The target is PRTRC genetic system protein B, from Flavobacterium.

Target sequence: MTPNVPLYQPKAALVVFTASGFTAPYIEYYDMDESGCPINPHPLTVREAQSLAKALDTREQAGKAFLRPEGVLPDNVLHLDPSANGSVVWYTKPQRQTLYFAENLGLDNGTVALPALVWKATKKELQLFALNGKTKPKAETPLFHAPFFNLYQKGTVCMGNVDVAIKSAATLEEFITAWQGYFFGSYFSHHINEHNPIGVNLFNLYKELMADPEKPFPTYTLRTTPLTLNNLL

Starting binder sequence: MKEGEKMIVIVFDWEGNAVADVFDLHGKLATYELDRYEFYELLFILIDDLKEGSETLIEQLIDYAKKNQIKRN

In silico complex, binder last:
């Protein structure tokens, strides 16, 4: 049994059927309410169908893949599904990054060393994991919990509004840049459901990393997940 | 719905994610997941035939969905 990938909340439906007493198909358009219940049925007209097609796919967008590279596929991209509901999986090498914290956490903003990370993004959702090595991961490479606040135990990021730059990205490289910018530019605020993603106090670790700019992220603190990279592909 | 008749129900969101279910009198015959391009092209088939009420429209939509990245249950 495969898990349901949630269909984004349905907004409308078309029903094509043969009505009793007629030889030609009959087409009804339904709106959906907030609960996903069909409401407000009415016959579909040619003009309404044309408006729907324009709203779903412009001529310029119809000619473009959603997540198209600008040229040669970037080396750090691990998997790409370029369909409208697609996703991209990439990794970043260990790096230093400035992080921002909400006042309720009591941490000053600052620059920390990070481990290598594996990212998976759609237009609406981001998952993040850590690697305990520096090299390009393979399908069997185990994934660790990423060492950040605001993560669910399954690696999904708790987010507010999805950034307009992410929705407007036209290429794969723009999309990746937009997601990384959104994540690192967001204010971290709390552990979700008391989930501490590492084997030590995350507050204290960040203070140590900020105070010592030469120290690499201590990968021995990472906690394993039951996943490998293959589970994301 | 009468014997021999089919119905196709396409549920979608504004980003172009769509699922097409095909029914007859006895229940659901197939389910097809459509990406944005597939749904857009399916709408084009529908628009081309809508004004004339083609007797084969339902079969055309089913054939298109079947041929293009079809997932069956």
């Amino acid at each position: 049994m495969t898990p349901n990938v949630p269909l984004y909340q349905p907004k409308a439906a078309l029903v094509v059927f043969t009505a009793s007493g007629f030889t030609a198909p009959y087409i009804e358009y339904y709106d959906m309410d907030e609960s996903g219940c069909p409401i407000n049925p009415h016959p579909l007209t040619v003009r309404e169908a044309q408006s729907l097609a324009k709203a779903l796919d412009t001529r310029e967008q119809a000619g473009k893949a959603f997540l198209r590279p600008e040229g040669v596929l970037p080396d750090n991209v691990l998997h790409l599904d370029p369909s409208a509901n697609g996703s991209v999986v990439w990794y970043t090498k260990p790096q230093r990054q400035t992080l921002y914290f909400a006042e309720n956490l009591g941490l000053d903003n600052g620059t920390v060393a990070l481990p290598a990370l594996v990212w998976k993004a759609t237009k609406k959702e981001l998952q993040l994991f850590a690697l305990n090595g520096k090299t390009k991961p393979k399908a069997e490479t185990p994934l660790f919990h990423a060492p950040f606040f605001n993560l669910y135990q399954k690696g999904t990021v708790c987010m507010g509004n999805v950034d307009v730059a992410i929705k407007s990205a036209a290429t794969l490289e723009e999309f990746i840049t937009a997601w990384q910018g959104y994540f690192f530019g967001s204010y971290f605020s709390h552990h979700i459901n008391e989930h501490n993603p590492i084997g030590v106090n995350l507050f204290n670790l960040y203070k140590e990393l900020m105070a010592d700019p030469e120290k690499p992220f201590p990968t021995y603190t990472l906690r394993t997940t039951p996943l490998t990279l293959n589970n994301l592909l | 719905m009468k014997e021999g008749e089919k119905m196709i129900v396409i549920v979608f969101d504004w980003e172009g994610n769509a699922v097409a279910d095909v029914f007859d009198l006895h229940g659901k015959l197939a389910t097809y997941e459509l990406d944005r391009y597939e749904f857009y092209e399916l709408l084009f088939i529908l628009i081309d035939d809508l004004k004339e009420g083609s007797e084969t429209l339902i079969e055309q939509l089913i054939d298109y969905a079947k041929k293009n990245q079809i997932k069956r249950n």

Every structure and every effect on binding here is a computed prediction, plausible but not measured.

## Design 1: F12→L

How would you rate the binder mutation F12→L: helps, hurts, or neutral?

Prediction: It hurts badly compared with the starting binder, which remains the reference. F12, on the binder's first strand, makes backbone hydrogen bonds with target K11 and A12 and rests against A12, A13, L14 and L52. With leucine there, the binder cannot be placed reliably. Leucine is also hydrophobic, so the site probably needs the size or flat shape of the ring.

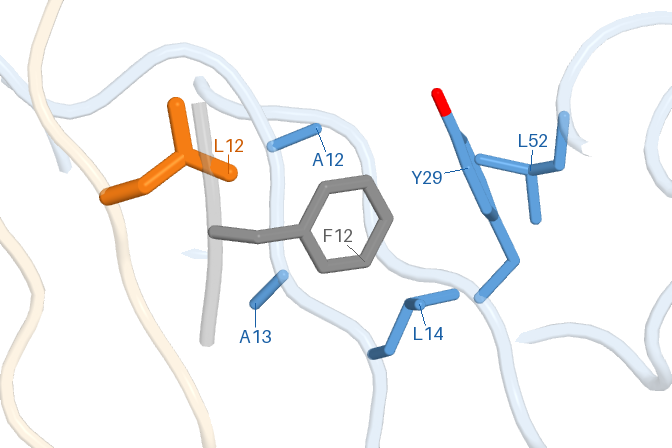
F12→L, with the old side chain in gray, the new one in orange, and target A12, A13, L14, Y29 and L52 in blue. The close-ups each come from a single predicted structure, whose polar contacts are dashed; the description keeps to bonds found in a majority of the models.

## Design 2: W14→E

Would you expect W14→E to loosen this binder's hold on the target?

Prediction: No, it tightens it, and this design becomes the reference. In the loop after the first strand, tryptophan touches target K11 and L52. Glutamate keeps only K11, while binder F12 gains contact with target Y29. A smaller, acidic residue may suit the lysine and let F12 settle better, although no salt bridge appears.

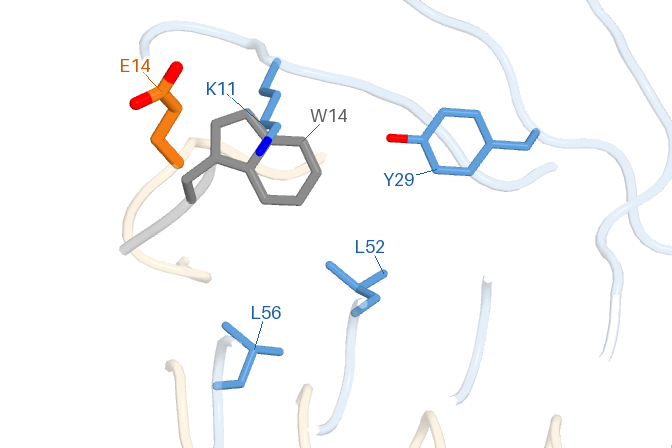
W14→E, shown with target K11, Y29, L52 and L56.

## Design 3: I10→L

Is the effect of I10→L on affinity positive, negative, or null?

Prediction: Strongly negative, so I10 stays. This first-strand residue pairs its backbone with target L14, and the leucine variant has no dependable bound arrangement. Leucine could make the same hydrogen bond, so the contacts alone do not explain the loss. Isoleucine's branching near the backbone favors strands and may keep this one in shape.

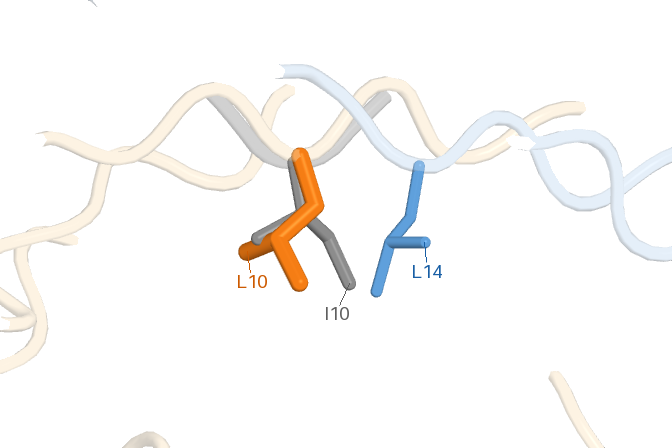
I10→L beside target L14, with the variant overlaid on the reference pose.

## Design 4: Q69→A

Does Q69→A help, hurt, or make no difference?

Prediction: It helps, and A69 joins E14 in the reference. The position lies in a loop near the binder's C-terminus, where neither glutamine nor alanine makes lasting contact with the target. The interface offers no explanation for the gain.

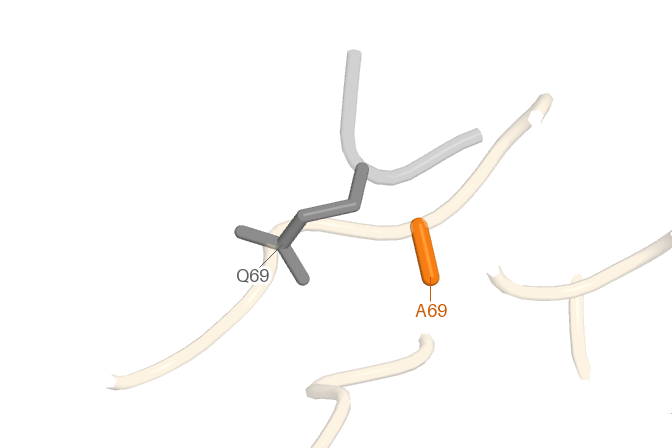
Q69→A, with the old binder overlaid on the new pose and no target residue near enough to draw.

## Design 5: L43→N and E55→L

Would you expect L43→N with E55→L to loosen the binder's hold?

Prediction: Yes, it loosens greatly, and neither is kept. In the reference, L43 on the first helix lies against target L52 and A53, while binder loop residue E55 touches and hydrogen-bonds to target T23. The variant finds no convincing placement. A polar amide on a hydrophobic patch could be responsible, as could removing the hydrogen-bonding partner of T23.

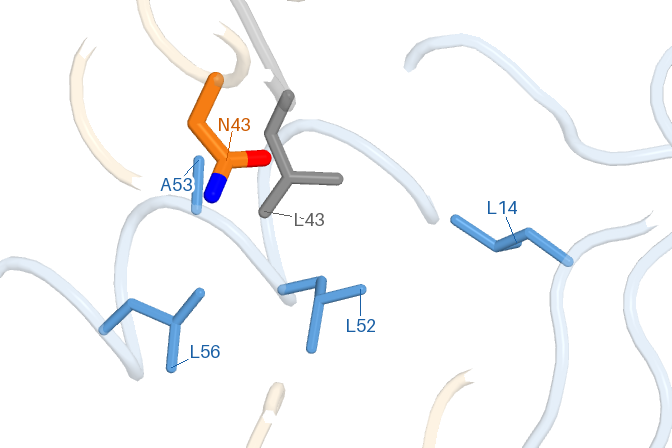
L43→N near target L14, L52, A53 and L56, with the variant overlaid on the reference pose.

## Design 6: L43→F

Is the effect of L43→F on affinity positive, negative, or null?

Prediction: Very negative, and the reference keeps leucine. Phenylalanine retains target L52 and A53 and also reaches L14 and A49, but the binder moves. Its L46 gains target V16, while its I47 loses target Q50 and its L50 loses target L44 and V46. The ring seems too bulky, adding local contacts at the expense of packing farther along the helix.

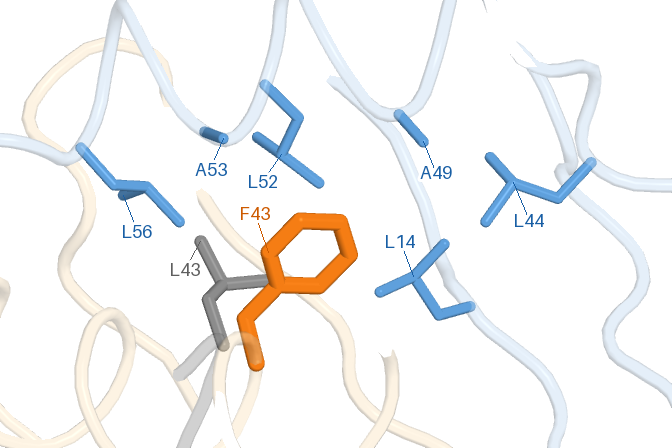
L43→F among target L14, L44, A49, L52, A53 and L56.

## Design 7: E14→D

How would you rate E14→D: helps, hurts, or neutral?

Prediction: Neutral, so E14 stays. The shorter loop residue still touches target K11 and now forms a salt bridge with it. Elsewhere, binder Y37 loses a hydrogen bond to the backbone of target A84. Either acid appears to suit this position, and a new salt bridge need not bring a net gain.

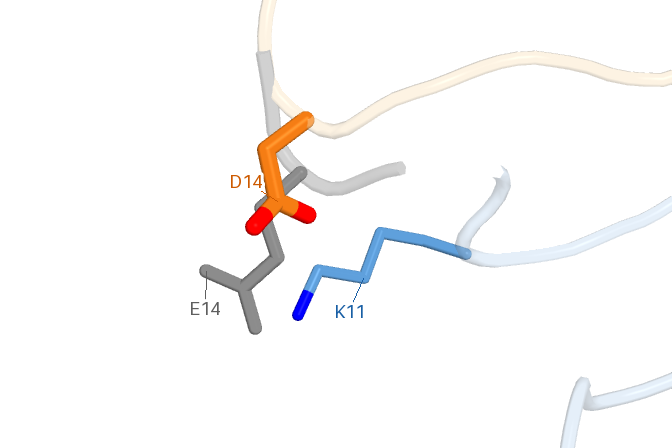
E14→D beside target K11.

## Design 8: E5→Q

Would you expect E5→Q to weaken the binder's grip?

Prediction: No, the grip is about the same, and the reference stands. Both residues only graze target T18 from the loop before the first strand, so the charge probably matters little. Binder Y37 loses its bond to target A84 and binder K51 leaves target V46, at no evident cost.

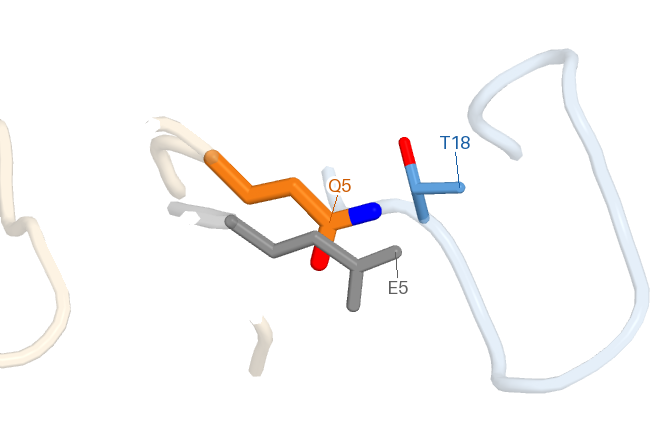
E5→Q beside target T18.

## Design 9: F12→L and E38→G

Is the combined effect of F12→L and E38→G positive, negative, or null?

Prediction: Strongly negative, and both are left behind. In the reference, F12 nestles among target A12, A13, L14, Y29 and L52. On the first helix, E38 touches target K124 and forms a salt bridge with K167. The variant yields no trustworthy complex. F12→L alone is very damaging in design 1, so it may suffice here, and the glycine's share is unknown.

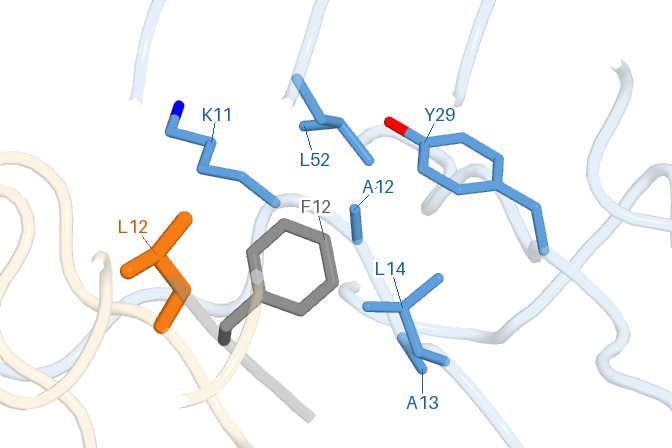
F12→L among target K11, A12, A13, L14, Y29 and L52.

## Design 10: D13→W

Does D13→W help, hurt, or leave things as they are?

Prediction: It hurts a great deal, so D13 remains. At the end of the first strand, aspartate touches target Y8, and tryptophan adds P10. Target K11 gains a contact with binder F12 and a salt bridge with binder E14. However, F12 loses target A13 and L14, and binder Y37 loses its bond to target A84. The large ring may pull its neighbor F12 out of position.

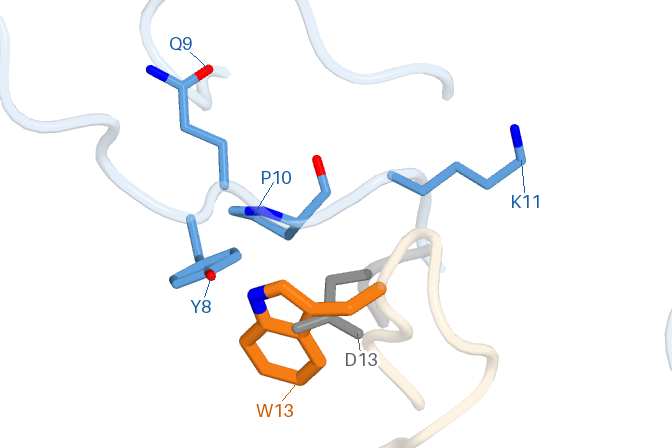
D13→W alongside target Y8, Q9, P10 and K11.

## Design 11: L50→Y

Would you expect L50→Y to loosen the hold on the target?

Prediction: Yes, it loosens, and the reference is unchanged. Late in the first helix, leucine fits against target I27, L44 and V46, whereas tyrosine merely brushes P25. Binder Y40 gains target R59, but binder L57 loses target V16 and I27, and the Y37 bond to target A84 goes too. Tyrosine probably cannot fit the hydrophobic patch that leucine occupies.

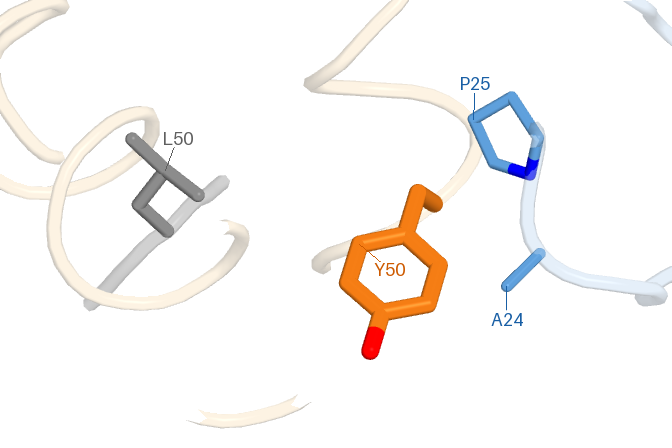
L50→Y near target A24 and P25, with the old binder overlaid on the new pose.

## Design 12: I47→Q

Is the effect of I47→Q on affinity positive, negative, or null?

Prediction: Sharply negative, so I47 is retained. Isoleucine on the first helix presses against A49 and Q50 of a target helix. Glutamine makes no persistent contact, and binder Y37 again loses its bond to target A84. A flexible polar side chain is apparently a poor substitute for compact hydrophobic packing between these helices.

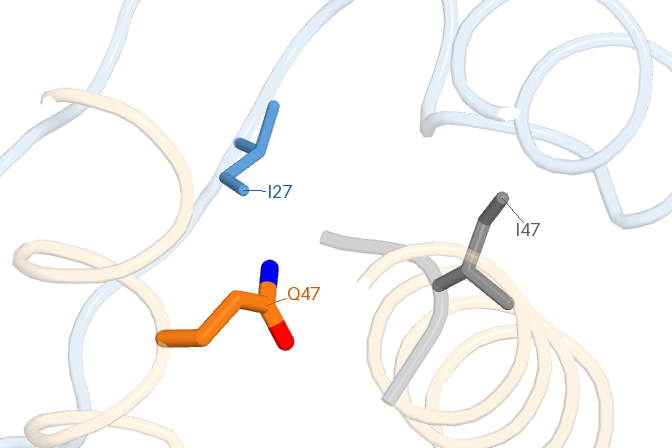
I47→Q with target I27, the old binder overlaid on the new pose.

## Design 13: Y37→E and L61→I

How would you rate Y37→E together with L61→I: helps, hurts, or neutral?

Prediction: Neutral, and neither is carried forward. On the first helix, Y37 hydrogen-bonds to target A84 and N85 and leans on A84 and K123. Glutamate replaces all this with a salt bridge to K123. On the second helix, I61 touches target V16 as leucine does, though binder I58 loses target F17. Both positions may be tolerant, or their effects may cancel.

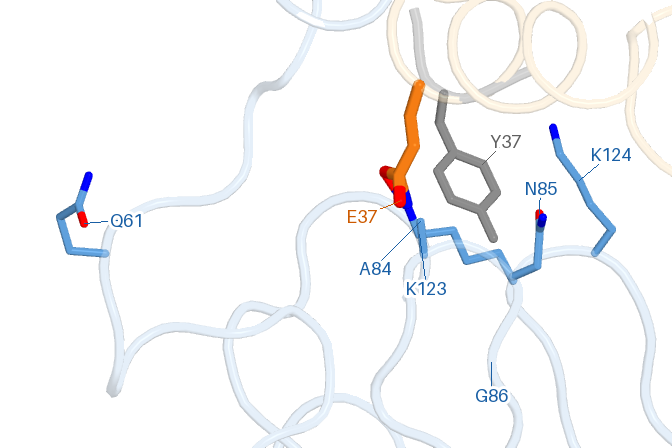
Y37→E with target Q61, A84, N85, G86, K123 and K124.

## Design 14: I8→Y

Would you expect I8→Y to loosen this binder's hold?

Prediction: Yes, it loosens, so I8 stays. Tyrosine preserves the first strand's backbone bond to target V16 and adds contact with T18, but the binder shifts. Binder E5, K6 and L43 pick up target A19, T18 and L14, respectively. Meanwhile, binder R36 loses its hydrogen bonds to the backbone of target A55 and L56, along with its packing against L56. Making room for the ring seems to cost the helix an anchor.

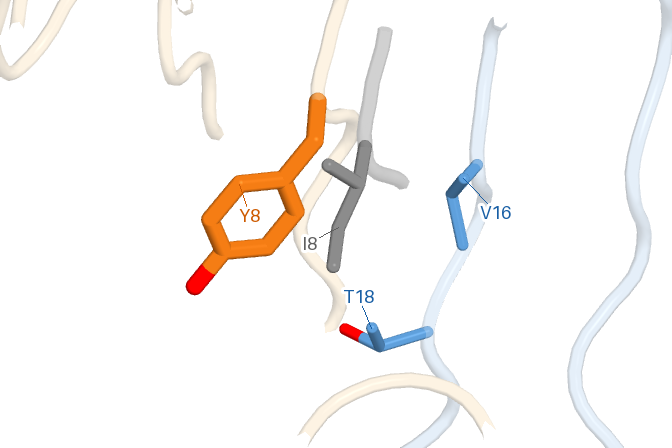
I8→Y near target V16 and T18, with the old binder overlaid on the new pose.

## Design 15: M7→Q and R72→K

Is the effect of M7→Q with R72→K positive, negative, or null?

Prediction: Negative, and neither is adopted. On the first strand, glutamine lies against target V15 and F17 as methionine does. In the binder's tail, R72 skims target V5, while lysine has no regular partner. Binder Y37 and E55 lose their hydrogen bonds to target A84 and T23, and binder I58 leaves target P25. A polar amide may suit V15 and F17 less well, but the two mutations cannot be separated.

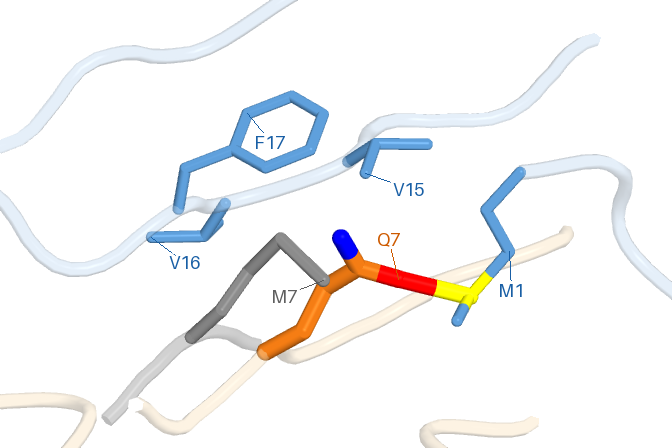
M7→Q with target M1, V15, V16 and F17.

## Design 16: L50→E

Is L50→E helpful, harmful, or neutral?

Prediction: Very harmful, and L50 stays. Glutamate gives up leucine's contacts with target I27, L44 and V46 and finds no stable replacement. The binder moves, its R36 losing target L56 and its I47 losing target Q50. Burying a charge is costly, and together with design 11 this suggests a site for a medium-sized, nonpolar side chain.

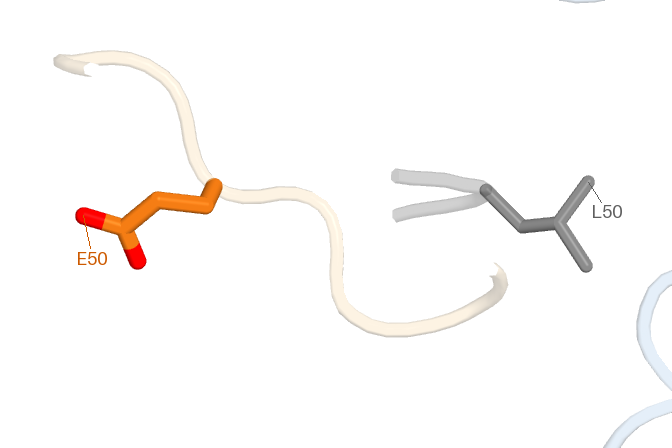
L50→E, with the old binder overlaid on the new pose and no target residue near enough to draw.

## Design 17: Y40→W and D49→H

Would you expect Y40→W with D49→H to loosen the binder's hold?

Prediction: No, the pair tightens it and enters the reference. Both sit on the first helix. W40 keeps tyrosine's contacts with target A53, L56 and D57 and adds a hydrogen bond to the A53 backbone. Where D49 hardly reaches target I27, H49 lies against A24, P25 and I27 and hydrogen-bonds to the P25 backbone. Each ring offers a packing surface and an NH donor, so either or both could explain the gain.

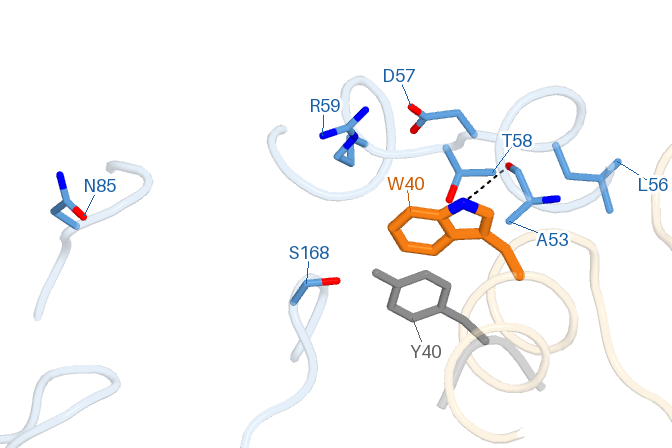
Y40→W with target A53, L56, D57, T58, R59, N85 and S168.

## Design 18: R36→G and L46→K

Is the effect of R36→G with L46→K on affinity positive, negative, or null?

Prediction: Heavily negative, and the reference stands. Early in the first helix, R36 hydrogen-bonds to the backbone of target A55 and L56 and touches L56 and T58. Farther along, binder L46 meets target I27. The variant has no well-defined position on the target. Glycine removes the arginine side chain and may weaken the helix, while lysine brings charge to a hydrophobic contact. Either could account for the loss.

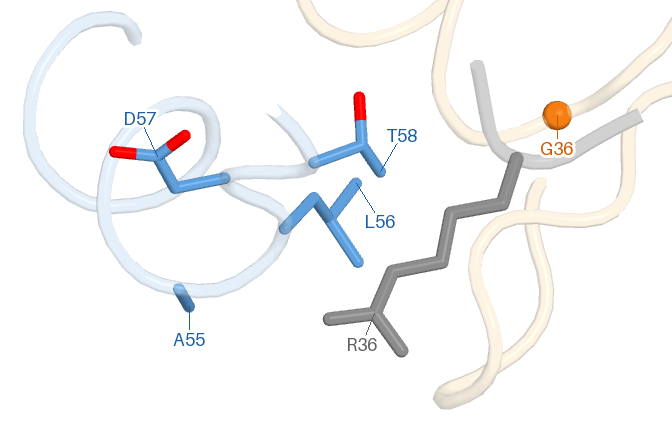
R36→G near target A55, L56, D57 and T58, with the variant overlaid on the reference pose.

## What does this target want from a binder?

Design 17 ranks best overall. It carries W14→E, Y40→W, D49→H and Q69→A, has a confidently modelled interface, and is predicted to bind far better than the starting binder.

Its sequence: MKEGEKMIVIVFDEEGNAVADVFDLHGKLATYELDRYEFWELLFILIDHLKEGSETLIEQLIDYAKKNAIKRN

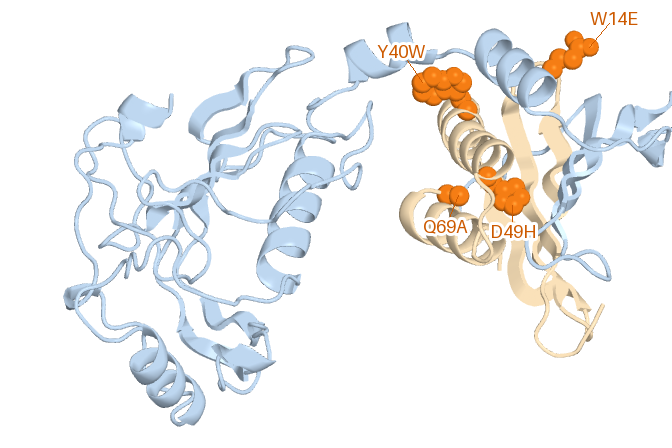
The whole final complex, with the target in pale blue, the binder in pale orange, and side chains that differ from the start as orange spheres.

The predictions favor a binder strand whose I8, I10 and F12 pair with the target backbone at V16, L14, A12 and K11. They prefer isoleucine at binder positions 8 and 10, phenylalanine at 12, and possibly a nonpolar residue at 7. In the following loop, either acidic residue suits position 14, beside target K11.

They also favor a helix with a face of medium-sized aliphatic residues: binder L43 against target L52 and A53, I47 against target A49 and Q50, and L50 against target I27, L44 and V46. Around this core, binder R36, W40 and H49 combine packing with hydrogen bonds to the target backbone, and binder L46 covers target I27, though these residues are tested only in paired mutations.

The models disfavor polar or charged residues on that aliphatic face, a leucine in place of I10 or F12, and the aromatic replacements tried at binder positions 8, 13, 43 and 50. Each of those rings picks up new contacts while disturbing existing ones, so added bulk is expected to help only where the strand and helix stay seated.